The target was the ribosomal silencing factor RsfS from an unclassified Planctomycetota bacterium.

Target sequence: MEAKTLAATLARWCQDKKAEEVAVYRVAERLGVADYFVLVTGLNRNHVRALENELHVRAKALGERHQPLEGQELHWWVVMDFSDVVVHLLQPEARAYYDLDRLYHECPRLDWESLPSADDLHAAEA

Starting minibinder sequence: MESNFERGKELLEEYNPELAEIFAKNPDIETVPPIVKFLKESDLSEDDIDLVLEFALEYLIIERRARAQ

Co-folded model of the target and the binder:
């Protein structure tokens, strides 16, 4: 899947699962590790865990894989690495503490709400 | 010439070599909070803080990929 489409799809799945503060930063010109970072706030530990599972299950159904997850039993800050797109799931206090939004404030934002997701493209086939 | 990644690495090594060594040996999401605590208590500029945090995130991602093959 194209990186822009994947980033928009992941962002939309998080929003549909009631995540807050969904932001997509284009980091390709700043970082060598990915094209997009998707930042998402889950309201608590259980919500972050539900978001993580939702992204895992739905992305896998489309053939998109993430790296094995490590060291996130508290679901304080979860990093899901889909290669060209990396998703950061954070509880509200973690998002404020690490302040990644300030770190990437100069990066272009992807207007993911205006873009077709994988679901939109599959619906057009129906 | 020197990348932001190398600059961030060198800043951590210079200002807290013990923590840099611990993180380098075992980078994971649980080893980032001590780095952030160090950065918030430091006299480093905001730009230098950003370089170190960005290094830590990039190195974590790179090393997870290497462990997964």
């Amino acid at each position: 899947m194209e990186a822009k489409t994947l980033a928009a799809t992941l962002a939309r799945w998080c929003q549909d699962k009631k995540a807050e503060e969904v932001a997509v930063y284009r980091v390709a010109e700043r970082l060598g590790v990915a094209d997009y970072f998707v930042l998402v706030t889950g309201l608590n530990r259980n919500h972050v865990r539900a978001l993580e599972n939702e992204l895992h299950v739905r992305a896998k159904a489309l053939g998109e894989r993430h790296q094995p997850l490590e060291g996130q039993e508290l679901h304080w800050w979860v990093v899901m690495d889909f290669s060209d797109v990396v998703v950061h799931l954070l509880q509200p206090e973690a998002r404020a503490y690490y302040d990644l939004d300030r770190l990437y404030h100069e990066c272009p934002r992807l207007d993911w709400e205006s873009l077709p997701s994988a679901d939109d493209l599959h619906a057009a086939e129906a | 010439m020197e990348s932001n990644f190398e600059r961030g690495k060198e800043l951590l090594e210079e200002y807290n070599p013990e923590l840099a060594e611990i993180f380098a040996k075992n980078p994971d999401i649980e080893t980032v909070p001590p780095i952030v605590k160090f950065l918030k208590e430091s006299d480093l500029s905001e730009d230098d803080i950003d370089l170190v945090l960005e290094f830590a995130l990039e190195y974590l991602i790179i090393e997870r990929r290497a462990r997964a093959q």

All structures and binding effects described here were predicted by computation, and none was measured at the bench.

The first round changed L to I at binder position 57 and left predicted binding about the same. This helix 4 leucine lay against target W77 and H88, while isoleucine kept W77 and exchanged H88 for F37. The aromatic patch seemed to accept either shape, and the starting design was retained.

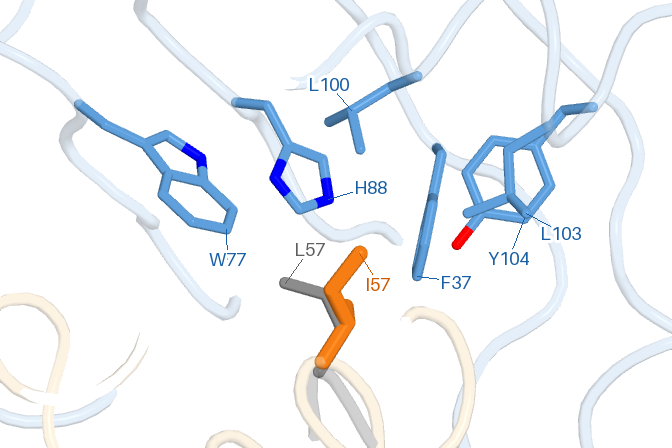
L to I at position 57, with the old side chain in gray, the new one in orange and target residues, including F37, W77 and H88, in blue. These views use one predicted model apiece and draw its polar contacts as dashes; the description keeps to bonds found in a majority of the models.

Changing R to N at position 65, also in helix 4, caused a large predicted loss. Arginine had formed a salt bridge with target D81, hydrogen-bonded to the backbone of V33 and S83, and rested against Q67. The variant could not be placed reliably on the target, plausibly because short, neutral asparagine could not sustain that network.

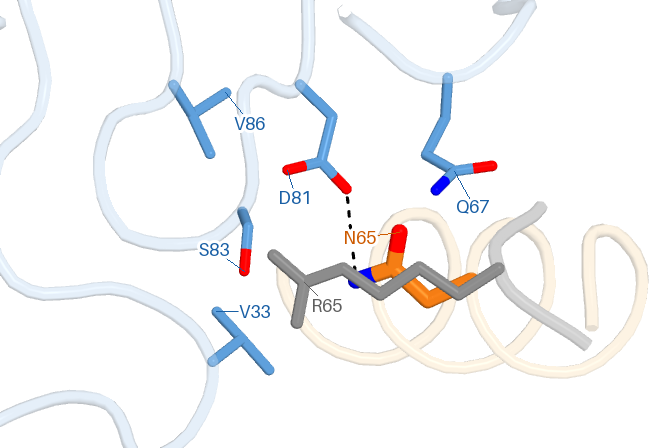
R to N at position 65, with target V33, Q67, D81 and S83.

Next, I to E at position 29 made little difference to predicted binding. In helix 3, isoleucine had touched target G71 and W77. Glutamate stayed against W77 and hydrogen-bonded to Q72 and the V79 backbone, while binder R64 lost its bond to the target E70 backbone. These changes may have offset each other, and isoleucine stayed.

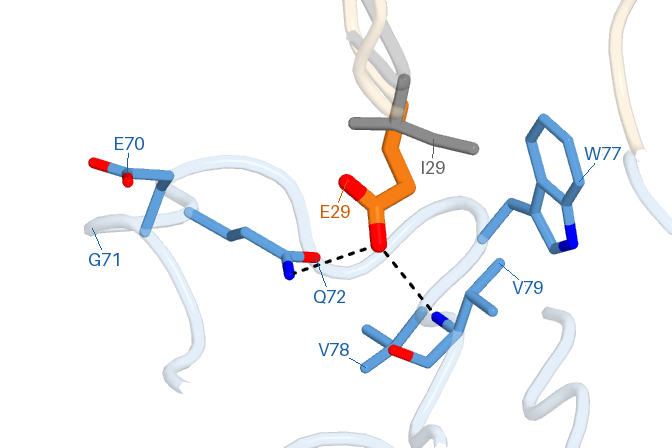
I to E at position 29, with target G71, Q72, W77 and V79.

A predicted loss followed from R to H at position 65. Histidine touched target V33 and hydrogen-bonded to D81, but lacked arginine's salt bridge and backbone bonds. A shorter, mostly uncharged ring apparently replaced only part of what arginine supplied.

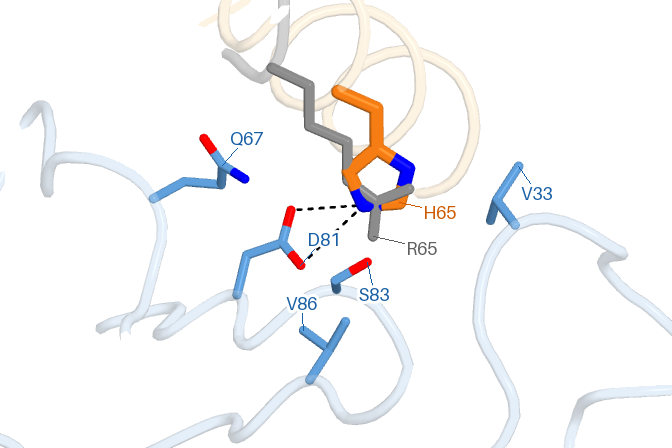
R to H at position 65, beside target V33, D81 and S83.

The mutation R to M at position 65 brought a large predicted loss, and no trustworthy bound arrangement emerged. Methionine is long and flexible but can neither pair with the charge of target D81 nor donate side-chain hydrogen bonds, which suggested that length alone was insufficient.

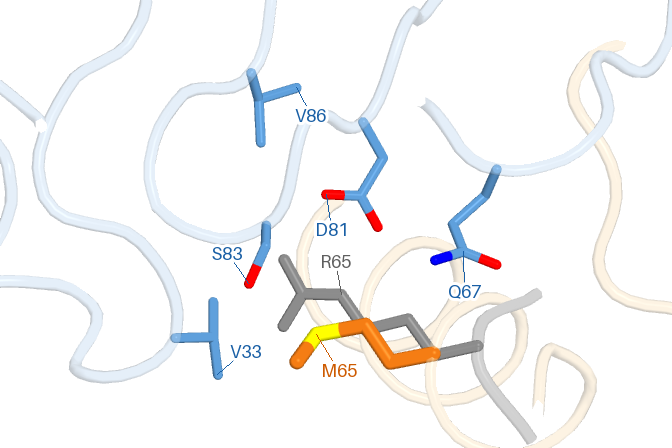
R to M at position 65, with target V33, Q67, D81 and S83.

With I to F at position 61, the result was a predicted loss. This helix 4 isoleucine sat against target V33 and F37, and phenylalanine additionally reached V79 and V86. However, binder R64 lost its hydrogen bonds to the target backbone at E70 and V79, and binder E58 lost touch with target L31. The bulky ring may have won its contacts at its neighbors' expense.

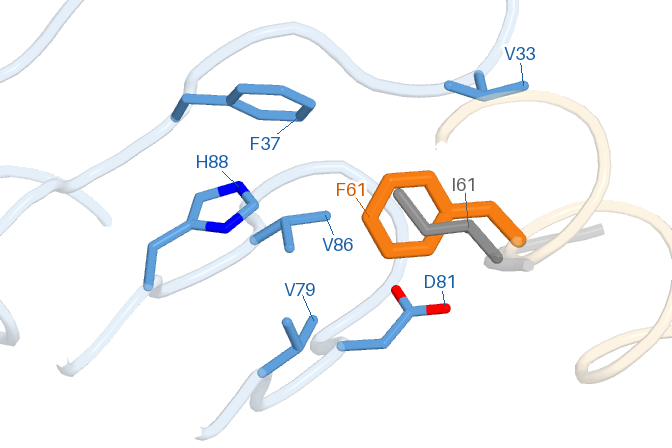
I to F at position 61, among target V33, F37, V79 and V86.

Substituting R to I at position 65 produced a large predicted loss. The modelled complex was too uncertain to assign contacts, but a branched hydrocarbon offers nothing to replace arginine's polar bonds with target D81, V33 and S83. The starting sequence remained the best design so far.

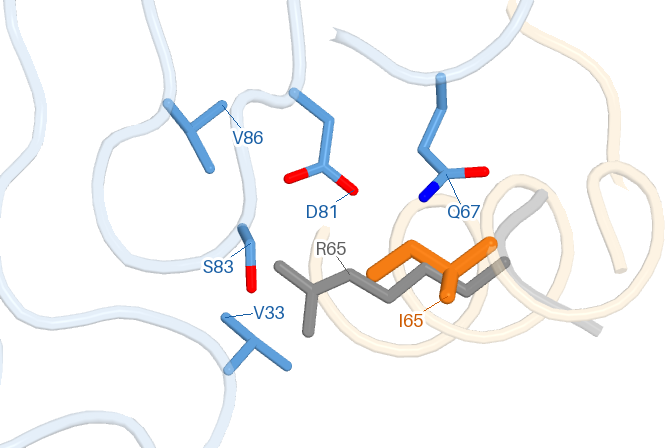
R to I at position 65, with the variant overlaid on the earlier design's pose near target V33, D81 and S83.

The next round, P to M at position 33, gave a predicted gain. Proline in helix 3 had only grazed target Y98, whereas methionine settled against both W76 and Y98. Its flexible, nonpolar side chain probably suited these aromatic rings.

Contacts also shifted elsewhere. Binder E46 reached target R102, binder R64 moved its backbone hydrogen bonding from target E70 and V79 to P68, and binder R67 lost its salt bridge with target E70. The M33 variant became the best design so far.

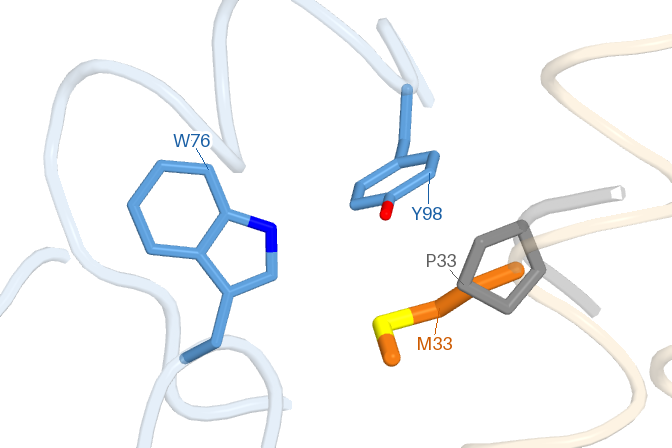
P to M at position 33, with target W76 and Y98.

On that background, R to W at position 64 led to a predicted loss. This helix 4 arginine had bonded to the target P68 backbone and formed a salt bridge with E70. Tryptophan instead leaned on L69, E70 and V79, which apparently did not make up for the polar interactions.

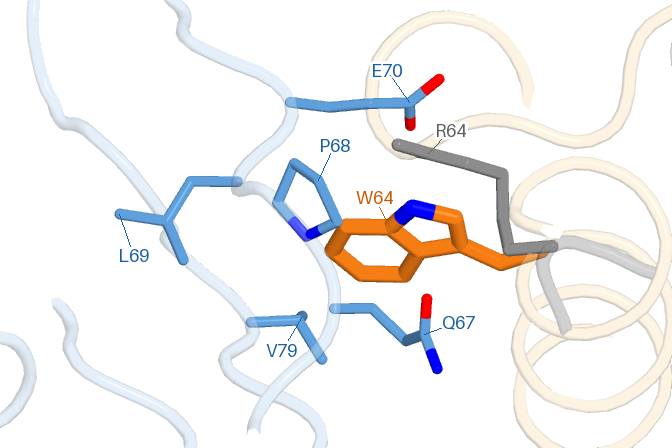
R to W at position 64, with target P68, L69, E70 and V79.

A predicted gain came from E to D at position 54, in helix 4. Both acids formed a salt bridge with target R30 and touched L31. Elsewhere, binder V36 lost contact with target Y97, and binder R65 fitted less closely against target S83. The shorter acid may have held the charge pair in a better geometry, but the contacts did not explain the gain. D54 joined M33 in the best design so far.

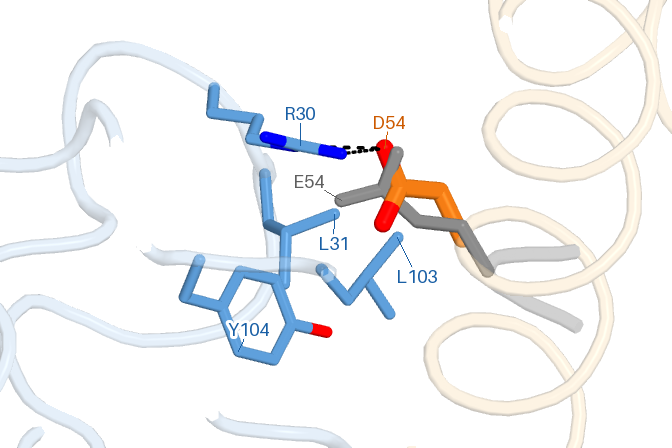
E to D at position 54, with target R30 and L31.

Changing I to L at position 29 resulted in a large predicted loss. Leucine preserved isoleucine's contact with target W77 and added V78 and V79, while binder L53 parted from target L103. The binder may have shifted, but the size of the loss had no clear explanation, especially as glutamate had been tolerated here in the starting design.

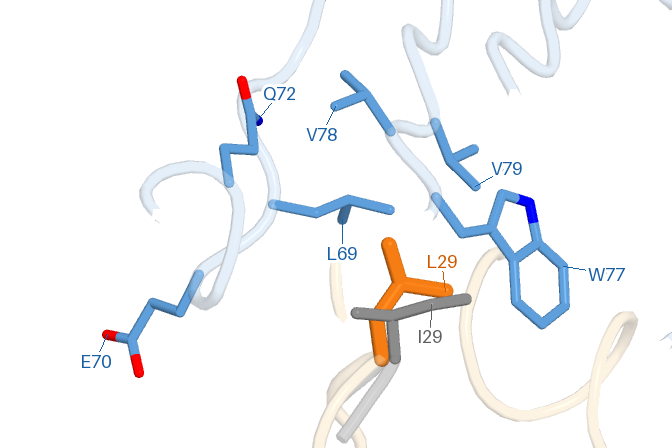
I to L at position 29, near target W77, V78 and V79.

For E to N at position 58, the predicted loss was large. Both side chains reached from helix 4 to target L31 and V33, but only glutamate hydrogen-bonded to the G32 backbone. The salt bridge between binder E46 and target R102 also disappeared. Glutamate's reach and charge probably helped it grip this target loop.

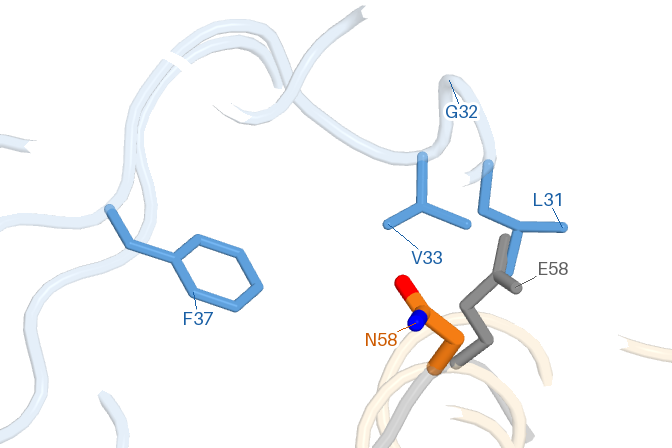
E to N at position 58, with target L31, G32 and V33.

The round with V to E at position 36 showed a predicted loss. Valine in helix 3 had touched target Y98, and glutamate touched both Y97 and Y98. The cost of partly burying a charge against these rings may have outweighed the extra contact.

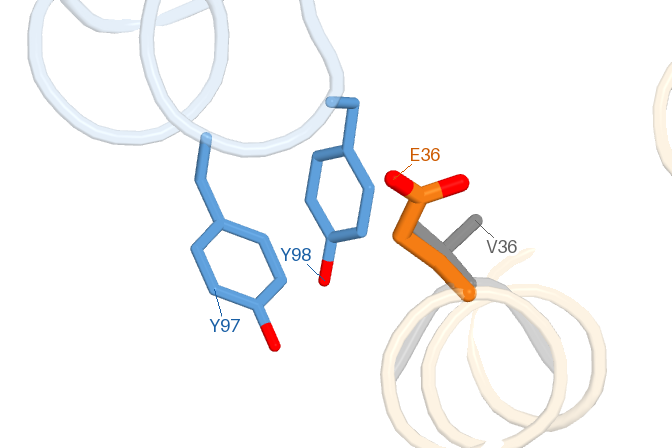
V to E at position 36, with target Y97 and Y98.

Predicted binding was essentially unchanged by D to T at position 28. Neither residue made a lasting contact with the target from this binder loop, which probably explained the indifference. The mutation was not carried forward.

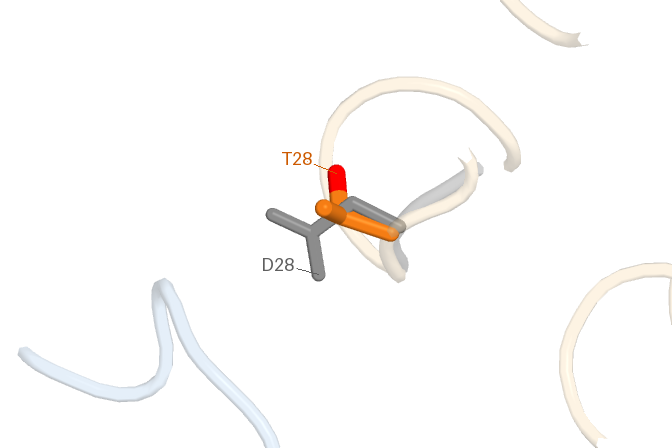
D to T at position 28, with no target residue near enough to draw.

Mutating K to Q at position 40, in helix 3, gave a predicted loss. Like lysine, glutamine lay against target Y97 and bonded to its backbone, and it added further hydrogen bonding to that residue. The contacts therefore did not account for the loss, although removing the positive charge may have mattered.

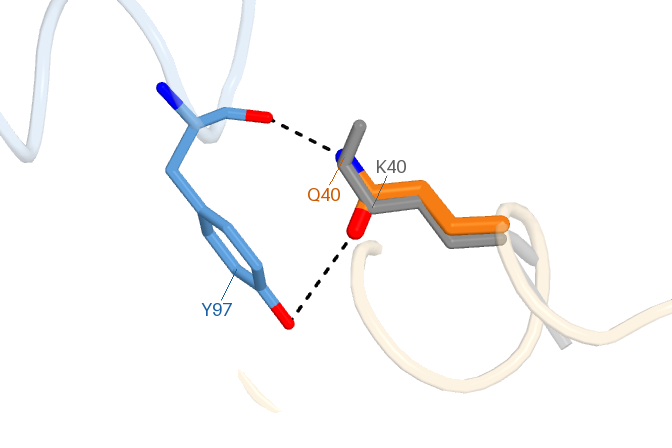
K to Q at position 40, beside target Y97.

Neither a predicted gain nor a loss was evident for E to D at position 46. Glutamate in helix 4 had formed a salt bridge with target R102, whereas aspartate made no stable contact. That bridge seemed dispensable, perhaps because binder D50 also paired with R102. The best design so far kept E46.

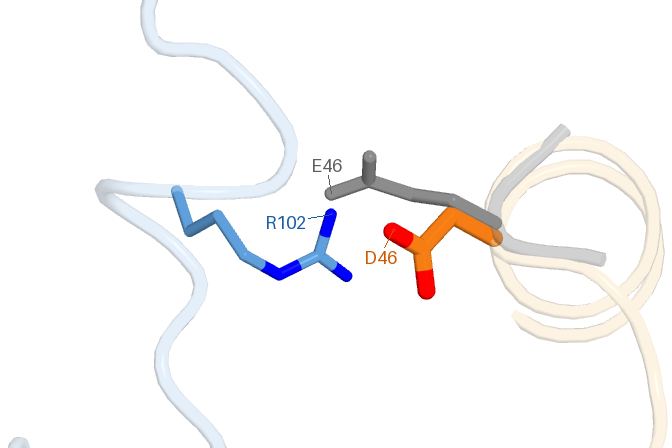
E to D at position 46, with target R102.

The mutation R to Y at position 64 yielded a predicted loss. By this stage arginine only brushed target Q67 and P68, while tyrosine lay against L69 and V79. With so little contact to lose, the cause was unclear, though both aromatic replacements removed a positive charge that may have suited the region around target E70.

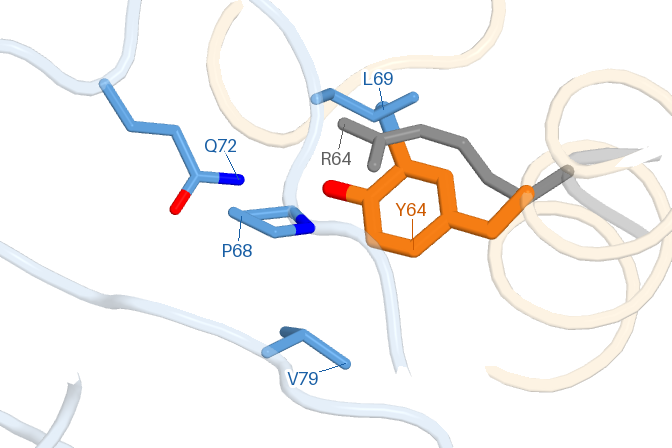
R to Y at position 64, with target P68, L69 and V79.

The best design overall combined P to M at position 33 with E to D at position 54. It showed a large predicted gain over the start, and its interface was modelled with confidence.

Final sequence: MESNFERGKELLEEYNPELAEIFAKNPDIETVMPIVKFLKESDLSEDDIDLVLDFALEYLIIERRARAQ

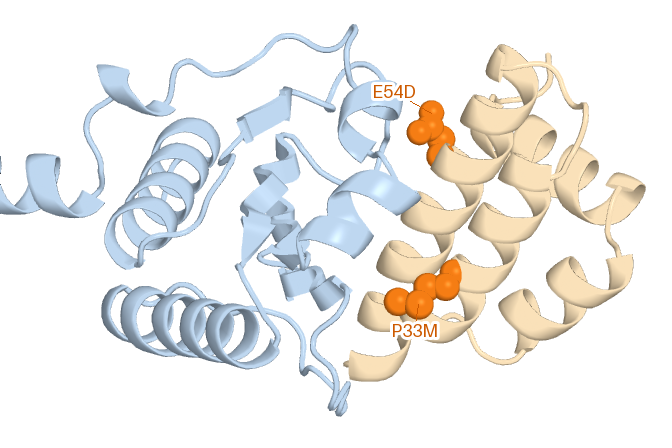
The final complex, with the target in pale blue, the binder in pale orange and the changed side chains, M33 and D54, as orange spheres.

Taken together, the predictions favored a binder that met the nonpolar surface of RsfS with aliphatic side chains. In helix 3, I29 and V32 covered target W77, methionine at 33 spanned target W76 and Y98, and V36 adjoined Y98. In helix 4, L53, L57, I61 and I62 continued this surface across target L103, W77, F37 and V33.

Around that core, the predictions favored well-placed charges: arginine at 65 for target D81 and the nearby backbone, glutamate at 58 for the target G32 backbone, aspartate at 54 for target R30, and lysine at 40 beside target Y97. Binder D50 paired with target R102 but was never varied.

Binder positions 28, 46 and 57 tolerated the mutations tried. The predictions argued against replacing R65, putting aromatic rings at 61 or 64, swapping the charges at 40 or 58 for amides, and placing glutamate at 36 or leucine at 29, even where the new side chain touched more of the target.